# Designing a minibinder against ThiS

This site on the thiamine biosynthesis protein ThiS poses a mixed chemical problem. Small hydrophobic side chains and exposed backbone lie between charged residues, beside a glycine-tipped tail. A binder must cover the nonpolar surface without stranding polar groups away from water.

Target sequence: MTTITVNGEPHHSSTQPSVADLVEKILGVRIAPDGTLPDGTTLGIAVAVNSVVIPRADWGHEHLVDEDAVEIVSATQGG

Starting binder, 82 residues: PSELLKRLEKQVRKYLKDNGYPEDYYDYEEMAKKVKSEEQAKRILEIAEIALEKVEAKGKIEDPATAIILAYGIAILLKQEQ

In silico complex, binder last:
Amino acid sequence: MTTITVNGEPHHSSTQPSVADLVEKILGVRIAPDGTLPDGTTLGIAVAVNSVVIPRADWGHEHLVDEDAVEIVSATQGG
Amino acid sequence: PSELLKRLEKQVRKYLKDNGYPEDYYDYEEMAKKVKSEEQAKRILEIAEIALEKVEAKGKIEDPATAIILAYGIAILLKQEQ
């Protein structure tokens, strides 16, 4: 069991999730390992682990370990 | 405005220009509203400062996630200065 914080709140997983797995679970979407949507577009999402931004290309192979602090934020585009 | 805000704005503006985005690509007021607590704001600012130092050493923002984090730093600082 892996216990992390996401945006300051505890999260538990029975497996050791990747960053991509976590984003899919929290946002309810499916994403490719490089952080793109199935239609080839990208999410306006940033993920940081222990205060370090994880590049979108690394989401699929960056795995979370017990007590990691994760911050997930989404961009709002203006216009 | 703080020196941190000026540094963030410089890098984000360069990123937007270099990638063909308009100057108003990010809605800072709406982004600031998504920050749910002062504790989260502090965590995001720490992330943004660490990312900014790396970006300044490299000379540019190399990935979209970094741009979003720096933009959040701007959003938080703009709200705090009002």

Every structure here, and every gain, loss or tie, is a computed estimate rather than a measurement. Each step mutates the binder and is compared with the running best, initially the starting design.

## 1. E23D

Q: Binder loop residue E23 has no lasting target contact. Is E23D predicted to bind more strongly?

A: No, it appears comparable and is not kept. The shorter D23 retains the charge and also makes no steady contact.

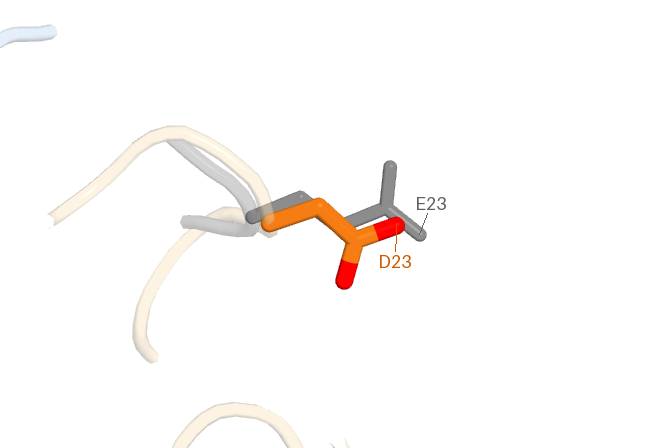
E23D has no target residue near enough to draw; close-ups show old side chains in gray, new ones in orange and target residues in blue. In every panel, a dashed line is a polar contact in that particular model; the description keeps to bonds found in a majority of the models.

## 2. D24N

Q: Loop residue D24 grazes target G78 and G79. Is D24N a predicted gain, a loss or neutral?

A: Neutral, so D24 stays. N24 grazes the same glycines, suggesting that charge matters little here.

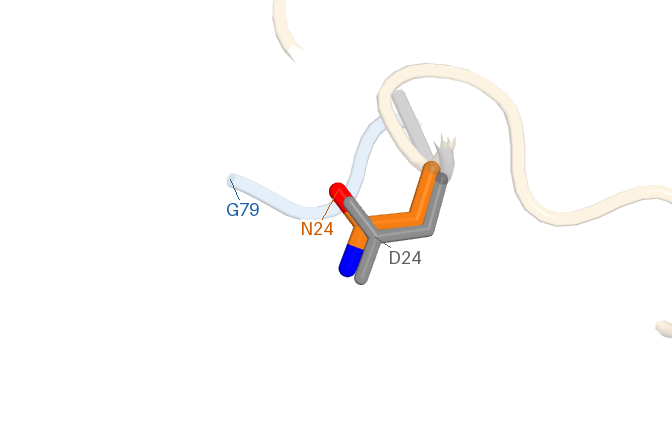
D24N beside target G79.

## 3. A65S

Q: A65, in helix 4, rests against target A46. Would A65S leave predicted binding unaffected?

A: Yes, essentially, and it is set aside. S65 still meets A46 and hydrogen-bonds to target I45's backbone, while binder D63 bonds to target R56's backbone. These bonds may only repay the cost of displacing water.

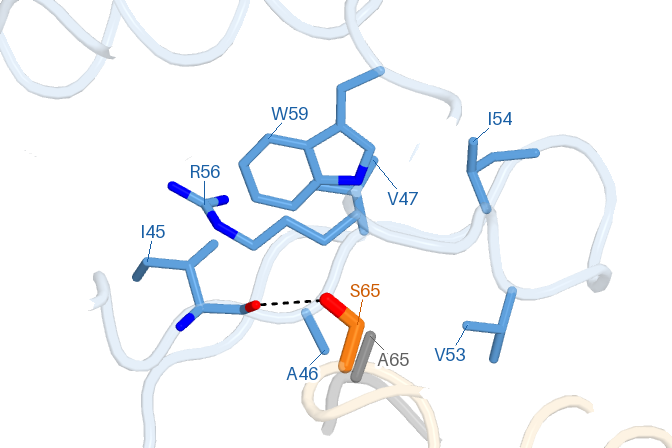
A65S among target I45, A46 and R56.

## 4. Y72H

Q: Y72, in helix 4, lies against target V73 and S74 and hydrogen-bonds to the S74 backbone. Is Y72H predicted to bind more strongly?

A: No, it appears comparable, so Y72 stays. H72 loses the S74 packing but keeps the bond and the V73 contact, while binder M31 and K34 pick up target A75. The smaller polar ring seems an adequate substitute.

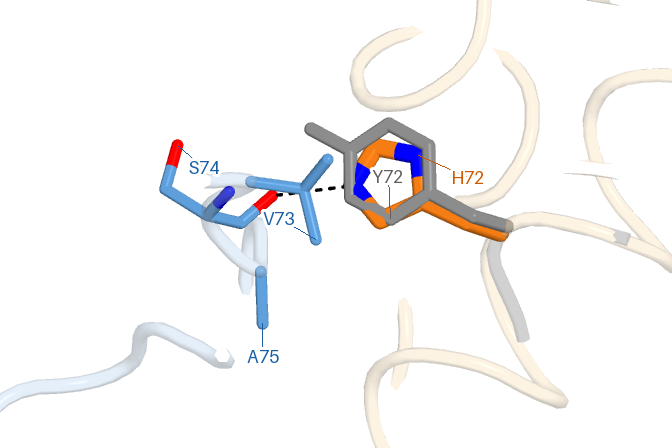
Y72H with target V73, S74 and A75.

## 5. I47R

Q: I47, in helix 3, nestles against target A48, S51 and E71. Is I47R a predicted gain, a loss or neutral?

A: A large predicted loss, and it is discarded. The variant cannot be placed reliably on the target, so its contacts are unknown. A long, charged side chain probably fits poorly where compact isoleucine sat, despite the acidic E71 nearby.

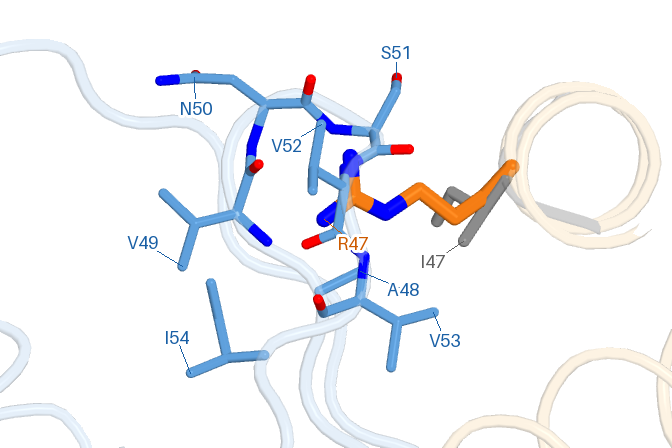
I47R overlaid on the earlier design's pose, near target A48, S51 and V53.

## 6. A65E

Q: A65 touches only target A46. Would A65E leave predicted binding unaffected?

A: No, predicted binding rises, making this the running best. E65 keeps A46, reaches target P55 and R56, and forms both a salt bridge with R56 and a hydrogen bond to its backbone. Glutamate likely offers the reach and charge that alanine and serine lack.

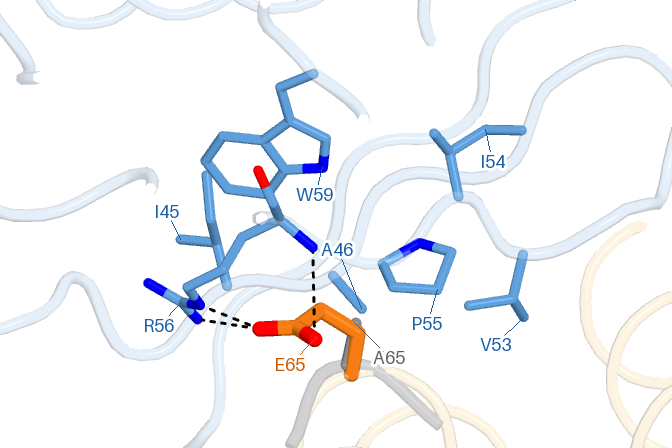
A65E with target A46, P55 and R56.

## 7. K17E

Q: K17, in helix 1, makes no steady target contact. Is K17E predicted to bind more strongly?

A: No, it appears comparable and is not adopted here. E17 also stays off the interface. Elsewhere, binder R43 bonds to target N7's backbone and binder I68 loses target G44, with no evident net effect.

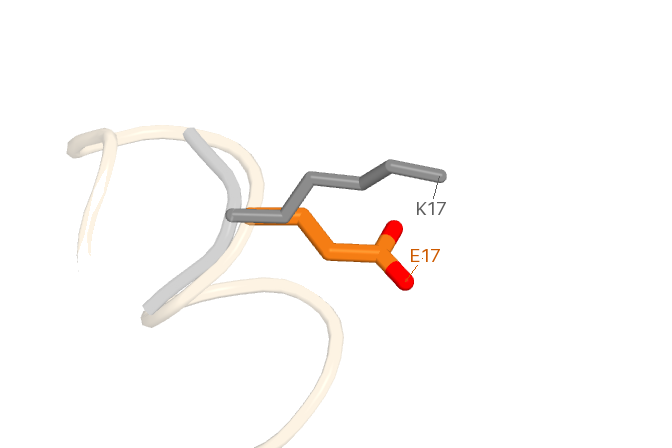
K17E, with no target residue near enough to draw.

## 8. K54R

Q: K54, in helix 3, brushes target V52. Is K54R a predicted gain, a loss or neutral?

A: Neutral, so K54 stays. R54 keeps the charge and the glancing contact, and valine offers its guanidinium no side-chain partner.

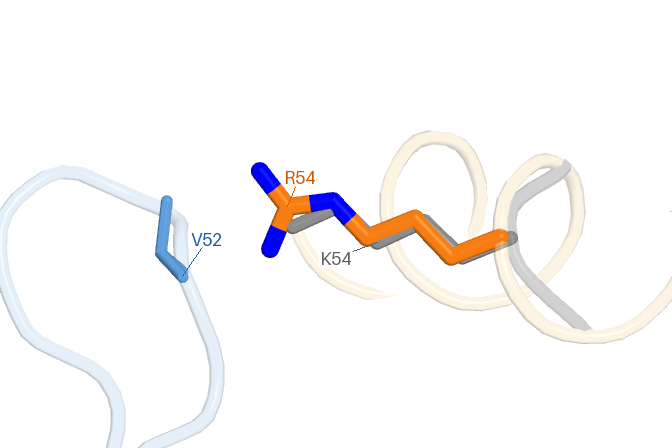
K54R beside target V52.

## 9. K17E and P64E

Q: Neither K17 nor P64, in helix 4, holds a target contact. Would K17E with P64E leave predicted binding unaffected?

A: No, predicted binding rises, and both mutations enter the running best. E17 still has no steady contact, but E64 hydrogen-bonds to target T42 and forms a salt bridge with R56. Since K17E alone was neutral, P64E is the likely source, adding another acid beside that arginine.

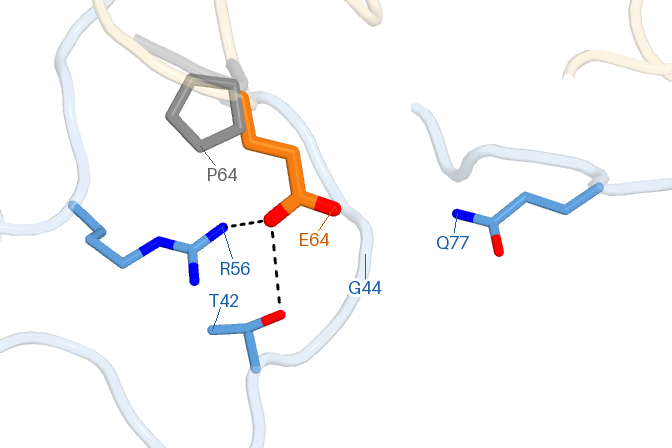
P64E with target T42 and R56.

## 10. Q40M and A51K

Q: In helix 3, Q40 hydrogen-bonds to target E71 and A51 skims target V53. Is Q40M with A51K predicted to bind more strongly?

A: No, it appears to bind far more weakly, and both are dropped. M40 trades the bond for contact with target N7, and K51 lies against V53. Binder Y26 gains target A75, but binder E46 loses S51 and I47 loses A48 and E71. Helix 3 seems to sit less well, though neither mutation can be blamed alone.

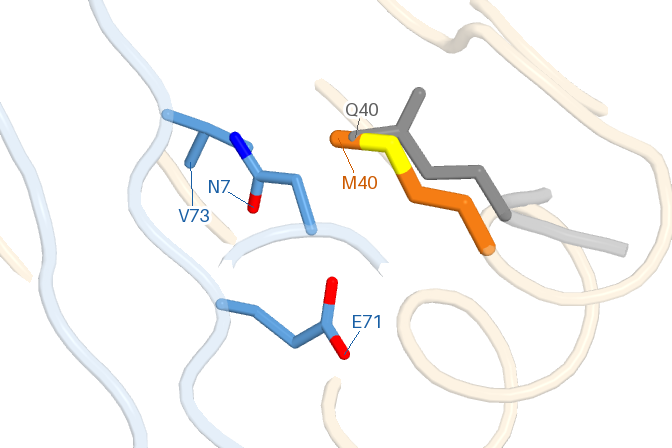
Q40M with target N7, E71 and V73.

## 11. L5A and K36A

Q: L5, in helix 1, and K36, in a loop, lack steady target contacts. Is L5A with K36A a predicted gain, a loss or neutral?

A: Neutral, and neither is kept. Both alanines remain off the interface, so trimming these side chains apparently costs little.

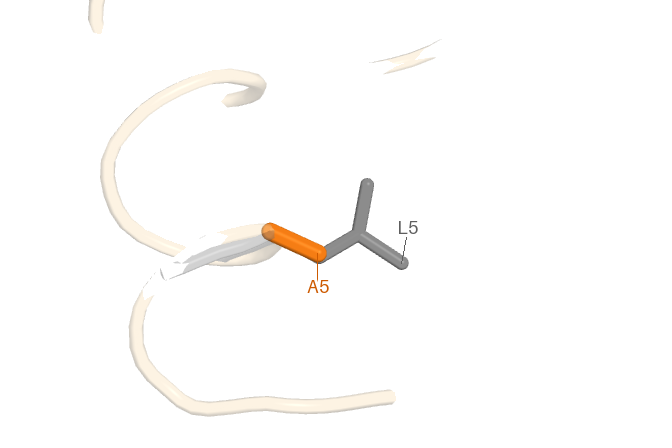
L5A, with no target residue near enough to draw.

## 12. Y25T and R43H

Q: Loop residue Y25 packs against and hydrogen-bonds to target Q77, and pairs backbones with G78. R43, in helix 3, leans on target E71 and forms a salt bridge with it. Would Y25T with R43H leave predicted binding unaffected?

A: Yes, essentially, and the running best stands. T25 lets go of the tail, and binder D27 and M31 lose target T76, while Y26 gains A75. H43 stays against E71 and hydrogen-bonds to it and to target S51. Either the lost contacts matter little or the new ones compensate.

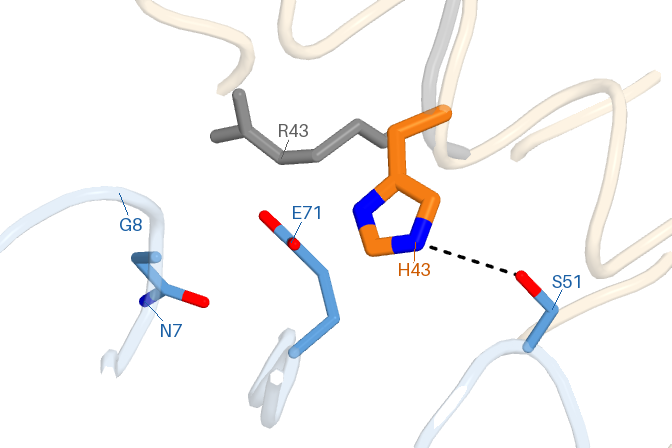
R43H with target S51 and E71.

## 13. E65V

Q: E65 contacts target A46 and P55 and holds R56 by a salt bridge and a backbone hydrogen bond. Is E65V predicted to bind more strongly?

A: No, it appears to bind more weakly, so E65 stays. V65 touches A46 and R56, and binder Y26 gains target A75, but the P55 contact and the polar bonds vanish. Nonpolar contact apparently cannot replace glutamate's reach and charge.

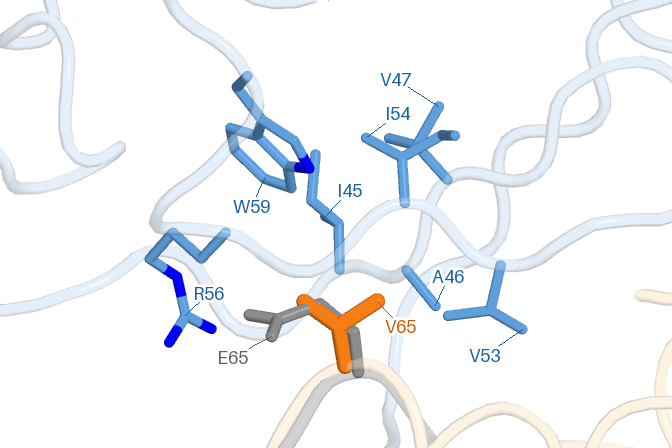
E65V with target A46 and R56.

## 14. I44L

Q: I44, in helix 3, now only grazes target E71 and V73. Is I44L a predicted gain, a loss or neutral?

A: Neutral, so I44 stays. L44 sits more firmly against both, and binder Y26 gains target A75. The added packing may be too modest to matter.

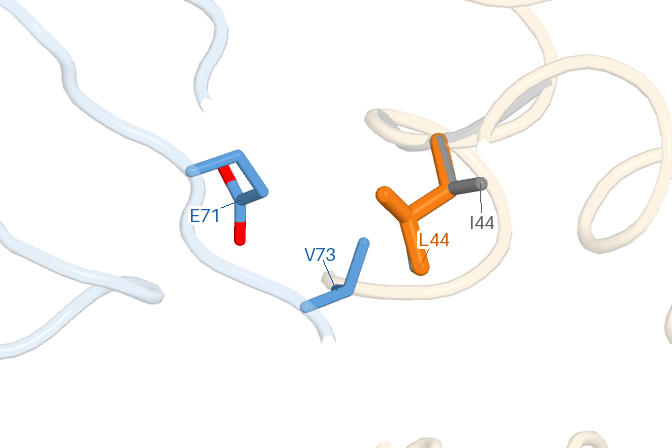
I44L with target E71 and V73.

## 15. L4F

Q: L4, in helix 1, has no lasting target contact. Would L4F leave predicted binding unaffected?

A: Yes, essentially, and it is not retained. The aromatic ring of F4 finds no target partner either.

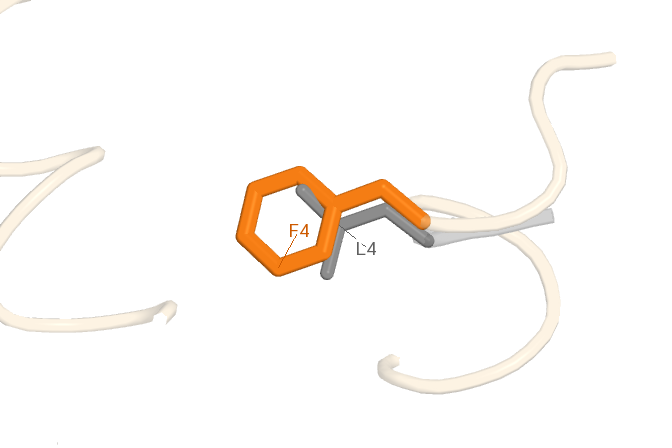
L4F, with no target residue near enough to draw.

## 16. E46Q

Q: E46, in helix 3, rests on target S51. Is E46Q predicted to bind more strongly?

A: No, it appears comparable, so E46 stays. Q46 only brushes S51, suggesting that neither this contact nor the charge contributes much.

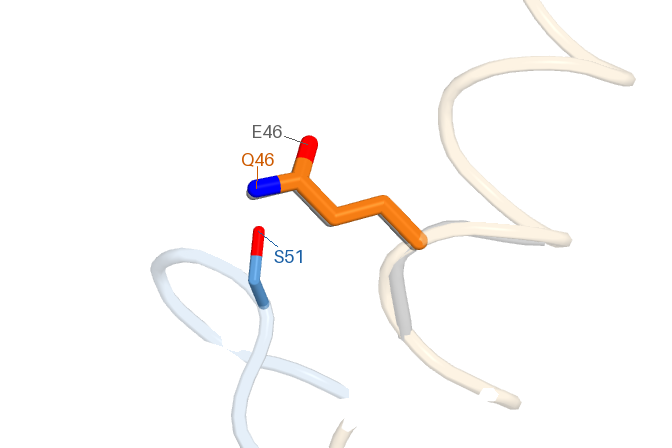
E46Q beside target S51.

## 17. E9L

Q: E9, in helix 1, makes no steady target contact. Is E9L a predicted gain, a loss or neutral?

A: A predicted gain, and it joins the running best. L9 makes no steady contact either, so the interface does not explain the result. Leucine might stabilize the binder's own fold, but that is conjecture.

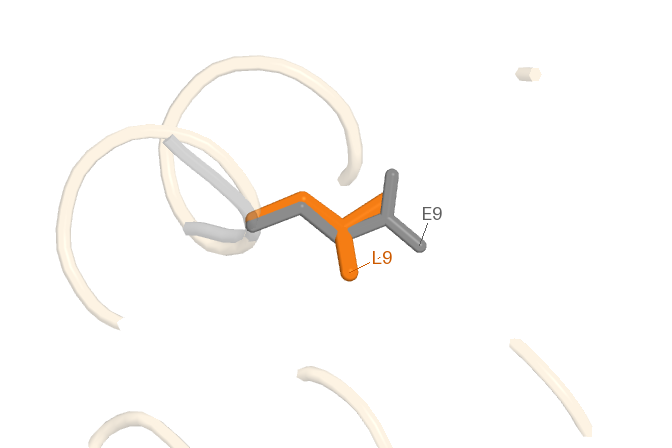
E9L, with no target residue near enough to draw.

## 18. I50M

Q: I50, in helix 3, lies against target S51. Would I50M leave predicted binding unaffected?

A: Yes, essentially, so I50 stays. M50 covers the same serine, and either nonpolar side chain seems to serve.

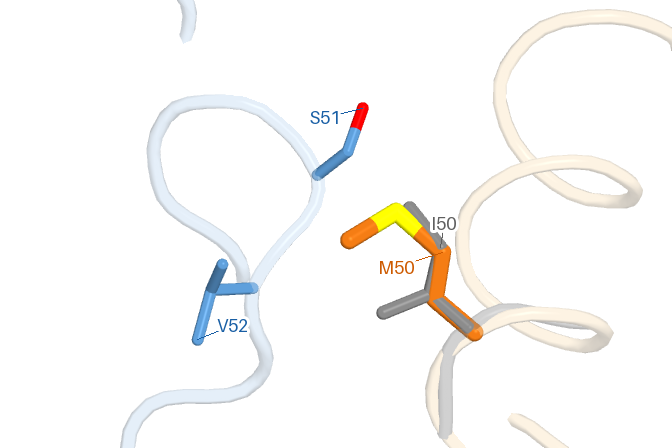
I50M with target S51 and V52.

## What this target wants

The best design carries E9L, K17E, P64E and A65E. It is predicted to bind far better than the start, with a confidently modelled interface.

Final binder: PSELLKRLLKQVRKYLEDNGYPEDYYDYEEMAKKVKSEEQAKRILEIAEIALEKVEAKGKIEDEETAIILAYGIAILLKQEQ

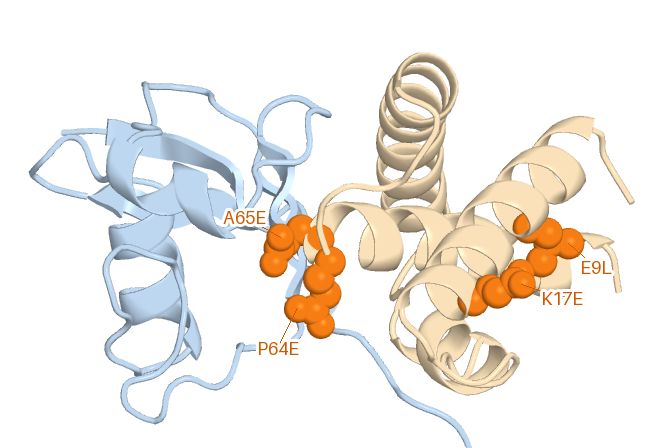
The final complex, with the target pale blue, the binder pale orange and the mutated side chains as orange spheres.

The predictions favor glutamates at binder positions 64 and 65, both paired with target R56. Alanine, serine and valine offer less at 65. They also favor leucine at 9, for reasons the contacts do not reveal.

In the modelled center, compact hydrophobic I47 covers target A48, while I68 and I69, never varied, cover the patch around A46. Around them, Q40 and R43 supply polar partners for target E71, and tyrosine or histidine at 72 bonds to the S74 backbone. Binder residues from Y25 to K34 hold the target's tail, though some of that grip may be dispensable.

The changes to avoid, by these predictions, are arginine at 47, methionine at 40 combined with lysine at 51, and trading away the glutamate at 65. Conservative swaps at the rim are expected to change little.